The starting design was a 67-residue helical minibinder set against the S1 motif domain of the ribonuclease E/G-like protein from Porphyra purpurea. Its first helix lay across the target's strands and flanking loops, supported by helices 2 and 4.

Target sequence: SDIYLGTVDKIFSGINAAFVDLGKNEYSGFIHISDTGPLKKKYYINNITNILTIRQKILVQIIKEPTLNKGPRLTANITLSGR

Starting design: SERKLRIIAAYIIAMLYEEGYKLSHKDLRAKVRKIFRDAGMSKKEVNRVLEIAEQKGWFAEYLRRNQ

This is the structural model for those sequences.
Amino acid sequence: SDIYLGTVDKIFSGINAAFVDLGKNEYSGFIHISDTGPLKKKYYINNITNILTIRQKILVQIIKEPTLNKGPRLTANITLSGR
Amino acid sequence: SERKLRIIAAYIIAMLYEEGYKLSHKDLRAKVRKIFRDAGMSKKEVNRVLEIAEQKGWFAEYLRRNQ
């Protein structure tokens, strides 16, 4: 249930992923194109640059907590608990 | 900052592994460099990322897991 309004900071088109700023203290996470379901079109969308832009605000949820070497993994597919 | 670069580097290498790329050490380094340069990171920043990844053994871990 950790949901944030994140800001797209960097886009890494070579791996179809983006670095998203979640707030203060450089708390940032990563979202892969496979987790942008609500944001992508159904055909000809195979590049994250066609889904996200730098400085875009997106609602994201943490799906994998950070480790020592990585930030949290994020999804735009918001899931509320209980179902 | 160097902490931000470290986090990004670790994540990119992990994602290359998860996507199933089977790359040699040379090709892995080249791919990481290209990904960062295409994202607008400077040559100095990319060189630092590659240095961190070598110091942390992330290329070695990737190669070991891809045998």

Binder I8, Y11, I12, I35, F36 and A39 covered a hydrophobic patch formed by target F12, I15, F19 and F30. Binder K4 and E18 made salt bridges with target D9 and R73, respectively. Nothing was assayed; all structures and effects on binding were predicted by a model. Each variant was compared with the parent sequence, meaning the best design up to that point.

For E to I at position 19, the predicted outcome was a wash. Both side chains only grazed target I15 and H32 from helix 1, so the added hydrophobicity found little use.

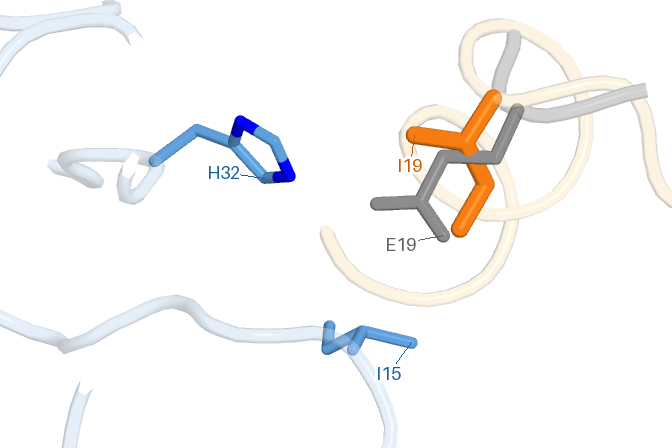
E to I at position 19 near target I15 and H32, with the old side chain gray, the new one orange and target residues blue. Dashes in these pictures mark polar contacts in a single prediction; the description keeps to bonds found in a majority of the models.

Following K to E at position 4 and I to K at position 35, binding was predicted to weaken. No reliable pose emerged. The edits probably set like charges against each other at target D9 and put a charge where binder I35 had covered target F12, G14 and I15.

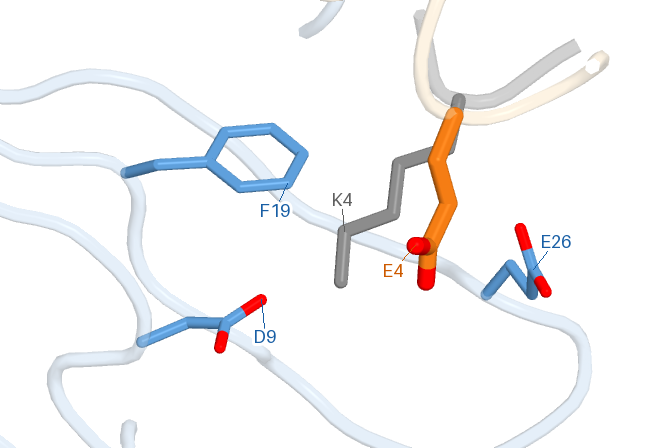
K to E at position 4, overlaid on the parent pose, with target D9, F19 and E26.

The variant with A to I at position 10, E to V at position 19 and A to R at position 39 gripped less tightly in the model. Its placement was uncertain, but arginine may have been too large and polar for alanine's spot against target F12.

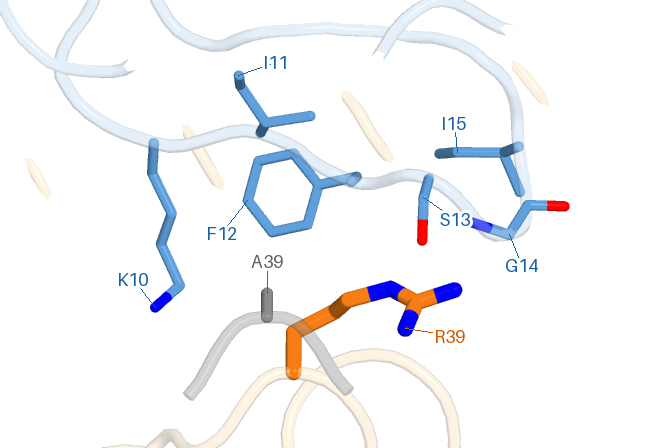
A to R at position 39, with target K10, F12 and I15.

For E to W at position 19 and W to T at position 58, the computed result was about even. The new tryptophan lay against target I15 and H32, and binder Y11 gained hydrogen bonds to the target backbone at G71 through R73. Position 58 lost target N69, perhaps offsetting these gains.

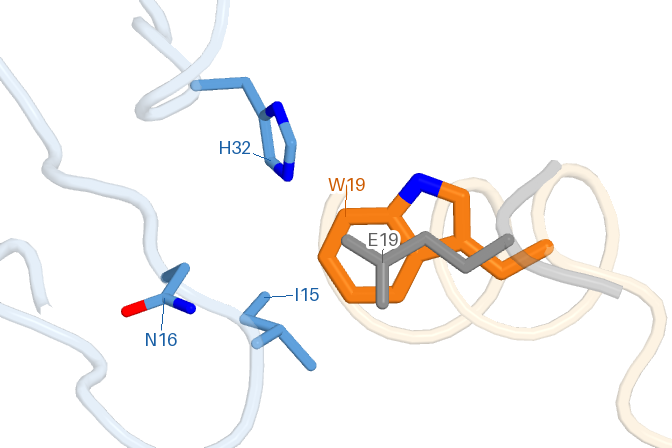
E to W at position 19, with target I15, N16 and H32.

After R to M at position 6, I to V at position 12 and F to R at position 36, the target was expected to be bound worse. The complex could not be placed with confidence. Arginine in place of a ring touching target F12 was a plausible cause, though not isolated.

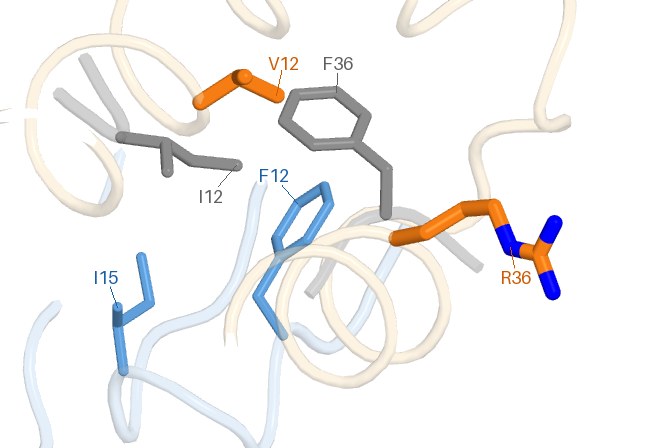
I to V at position 12 and F to R at position 36, overlaid on the parent pose, with target F12 and I15.

With A to L at position 14, the modelled grip was about as tight as before. Leucine touched target K70 as alanine had, while contacts elsewhere were both gained and lost.

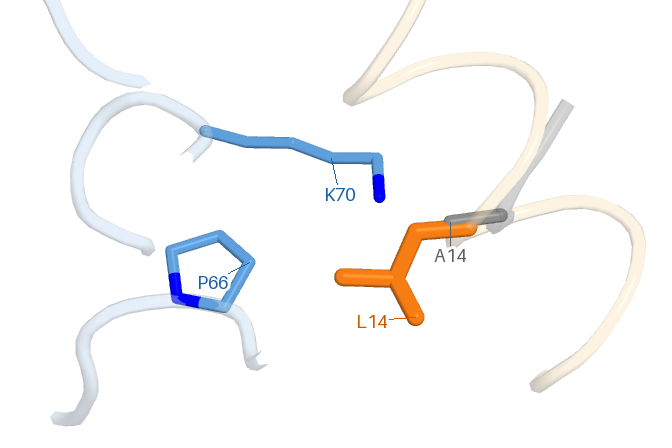
A to L at position 14, with target P66 and K70.

Together, I to V at position 7, E to D at position 18 and A to K at position 39 gave a predicted loss. There was no dependable pose, but the shorter acid may have fallen short of target R73, and lysine brought charge toward target F12.

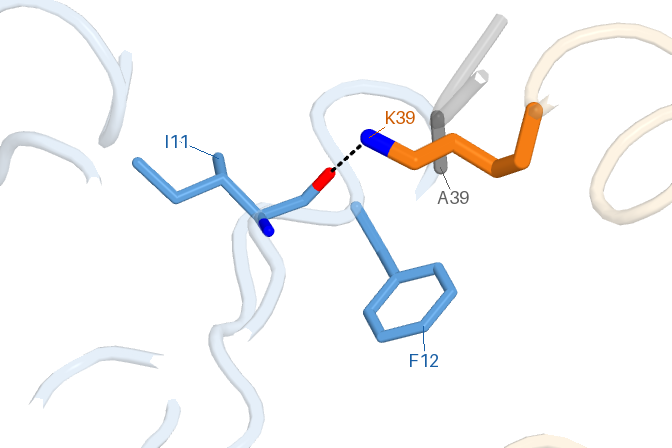
A to K at position 39, with target I11 and F12.

Following I to S at position 8, Y to V at position 11 and A to E at position 39, computed binding worsened. The binder found no settled placement. Its I8 had spanned target F12, F19 and F30, a hydrophobic role that serine was unlikely to fill, although any of the edits could have contributed.

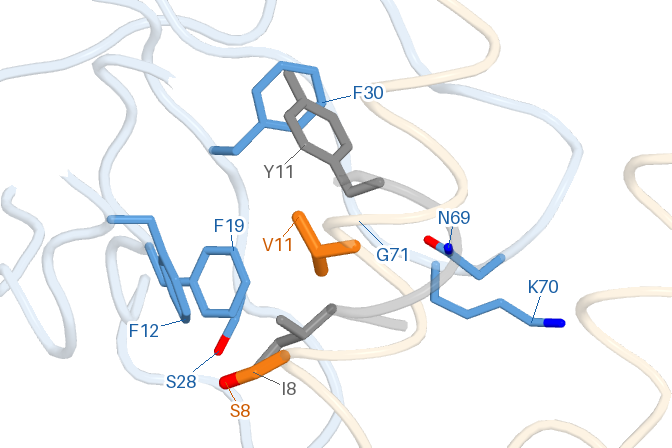
Y to V at position 11 and I to S at position 8, with target F12, F19, F30 and K70.

The variant with I to M at position 7 and A to Q at position 10 was predicted to hold about as firmly as the parent sequence. Methionine reached target F19 and glutamine stayed against target N69, while binder M15 lost target A17.

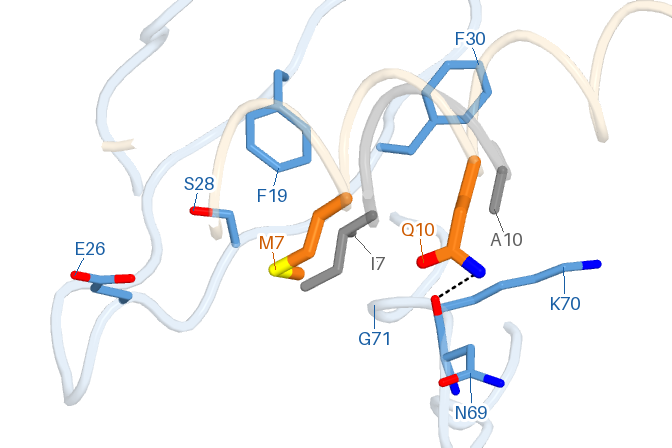
I to M at position 7 and A to Q at position 10, with target F19, N69 and K70.

For I to W at position 12, the modelled outcome was a loss. Isoleucine had nestled against target F12 and I15. The variant had no trustworthy pose, suggesting too little room for an indole ring.

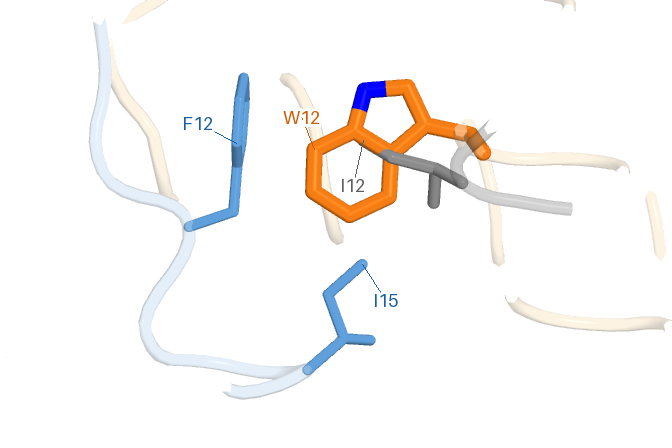
I to W at position 12, with target F12 and I15.

After Y to N at position 11, the target was predicted to be bound far better. Asparagine kept contact with target F30 and K70, gave up R73 and hydrogen-bonded to the backbone of G71. Binder K31 also bonded to the backbone of target G14. A compact polar side chain apparently suited the target loop around G71 better than a large ring. This variant became the parent sequence.

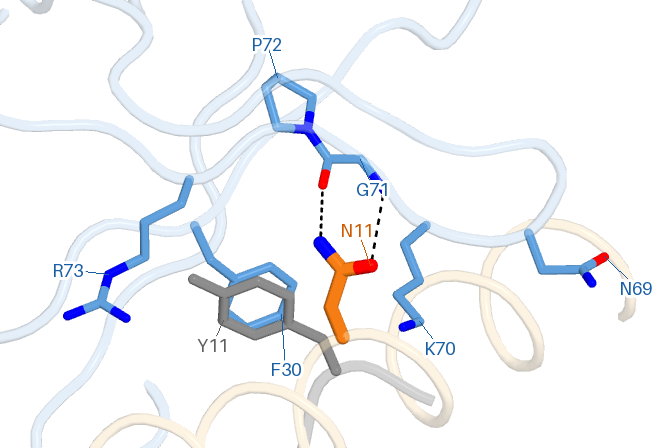
Y to N at position 11, with target F30, K70, G71 and R73.

With I to L at position 7, the computed grip was essentially unchanged. Leucine engaged target F19 and K70, where isoleucine had only brushed N69 and G71, but the backbone hydrogen bonds made by binder N11 and K31 disappeared.

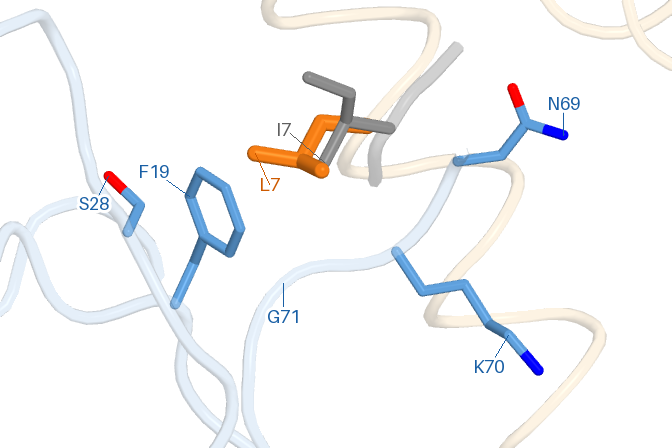
I to L at position 7, with target F19, K70 and G71.

For E to L at position 19 and E to H at position 61, the prediction was a wash. In this parent sequence, binder E19 touched target H32 and paired with R73. Leucine traded that salt bridge for target I15, and the same backbone hydrogen bonds were lost. Position 61 made no lasting contact in either form.

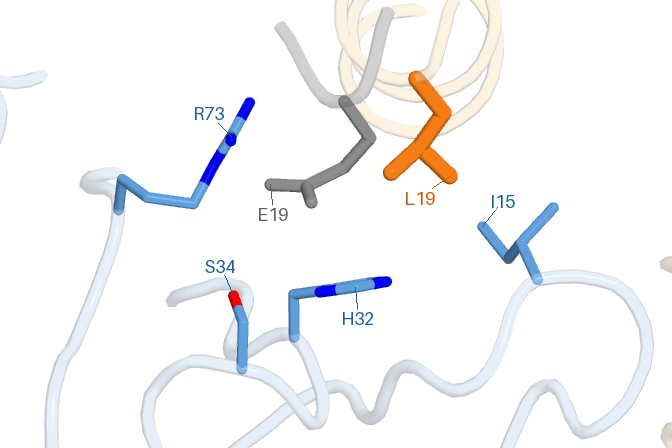
E to L at position 19, with target I15, H32 and R73.

Following I to M at position 7 and E to L at position 19, predicted binding improved. Flexible methionine spanned target F19, K70 and G71, leucine covered target I15 and H32, and binder N11 kept its hydrogen bond. Neither edit had helped in its earlier pairing, so neither could be credited alone. Both were carried forward.

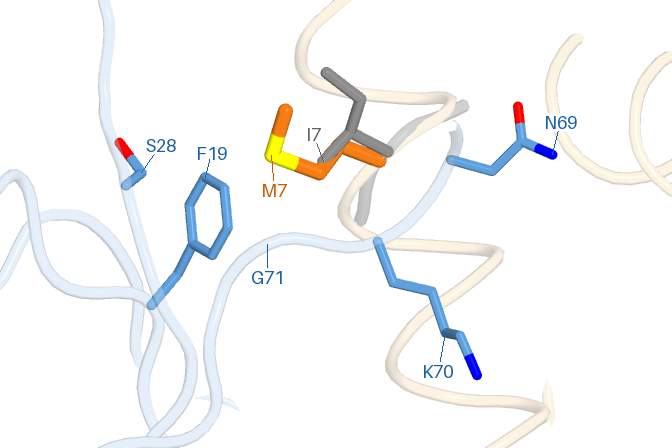
I to M at position 7, with target F19, K70 and G71.

The variant with N to Y at position 11 and M to N at position 15 gripped far less tightly in the model. Tyrosine lacked the hydrogen bond to target G71. Binder M15 had touched target I15, A17, F30, H32 and R73, whereas asparagine reached only F30. Both edits probably contributed.

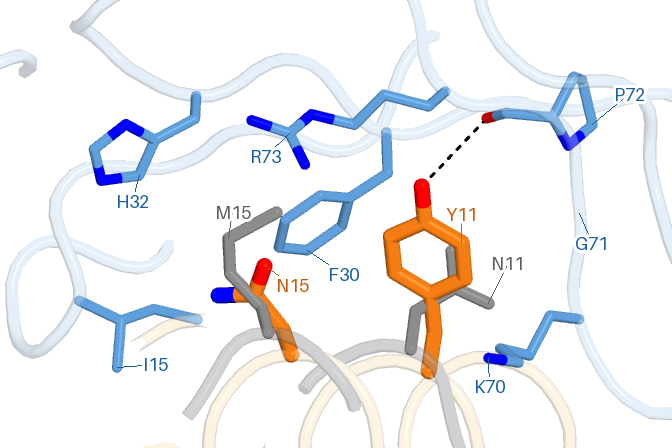
N to Y at position 11 and M to N at position 15, with target I15, F30, H32 and G71.

Combining I to V at position 12, A to D at position 14 and W to F at position 58 gave a predicted gain. Valine kept target F12 and F30 and added I15, aspartate formed a salt bridge with target K70, and phenylalanine stayed against target N69. The new charge pair offered a plausible but unisolated explanation. Valine's presence here also suggested that its companions had caused the earlier loss. All three edits entered the parent sequence.

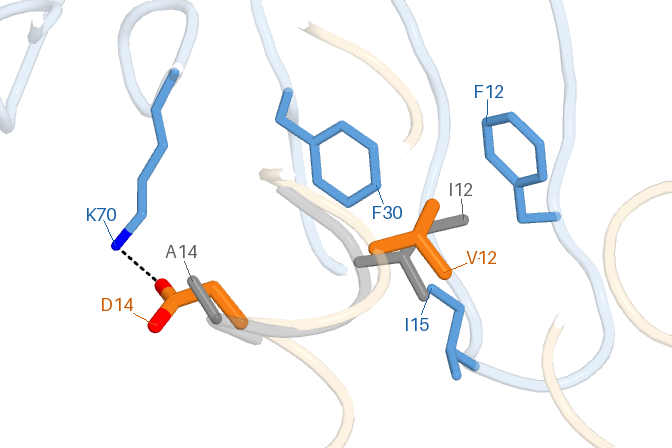
I to V at position 12 and A to D at position 14, with target F12, I15, F30 and K70.

After M to E at position 15, F to V at position 36 and V to I at position 46, the target was expected to be bound about equally well. Glutamate still lay against target I15 and F30 and took over the salt bridge to target R73 from binder E18. Binder V36 scarcely reached target F12, and position 46 stayed out of steady contact.

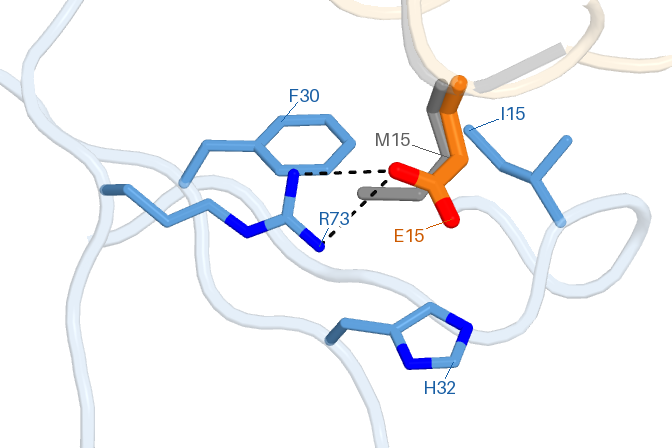
M to E at position 15, with target I15, F30, H32 and R73.

With A to Y at position 10, N to I at position 11 and E to Q at position 18, the predicted grip was far weaker. Isoleucine could not hydrogen-bond to target G71, and glutamine lost the pairing with target R73. Tyrosine reached target K70, possibly crowding binder D14, which no longer packed there.

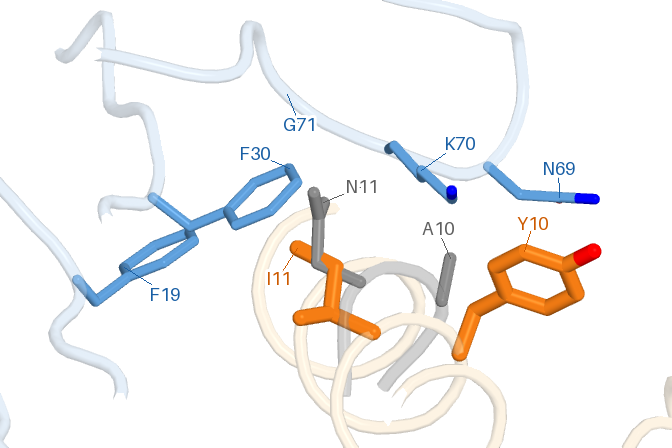
N to I at position 11 and A to Y at position 10, with target F30, N69, K70 and G71.

The best design overall carried M7, N11, V12, D14, L19 and F58, and was predicted to bind far better than the start.

Final design: SERKLRMIAANVIDMLYELGYKLSHKDLRAKVRKIFRDAGMSKKEVNRVLEIAEQKGFFAEYLRRNQ

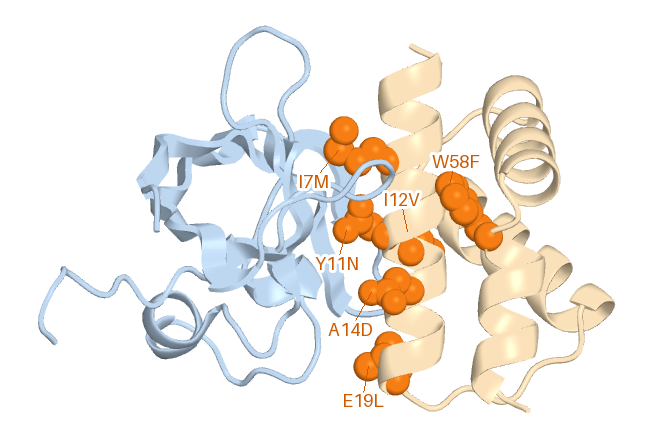
The final complex, with the target pale blue, the binder pale orange and side chains differing from the start as orange spheres.

The predictions favored a first helix with moderately sized hydrophobic side chains at positions 7, 8, 12, 15 and 19, covering target F12, I15, F19 and F30. Position 15 also tolerated glutamate, which kept much of that packing. The clearest preference was asparagine at position 11, probably for its size as well as its polarity, since its hydrogen bond was sometimes lost without penalty. Around this core, the favored design matched binder K4 to target D9, D14 to target K70 and E18 to target R73, with an aromatic residue at position 58 against target N69.

The predictions disfavored tryptophan at position 12. On the evidence of combined edits, they also argued against short polar residues at positions 8 and 15, disrupting the salt bridges, and placing charge at positions 35, 36 or 39, where helix 2 faced target F12.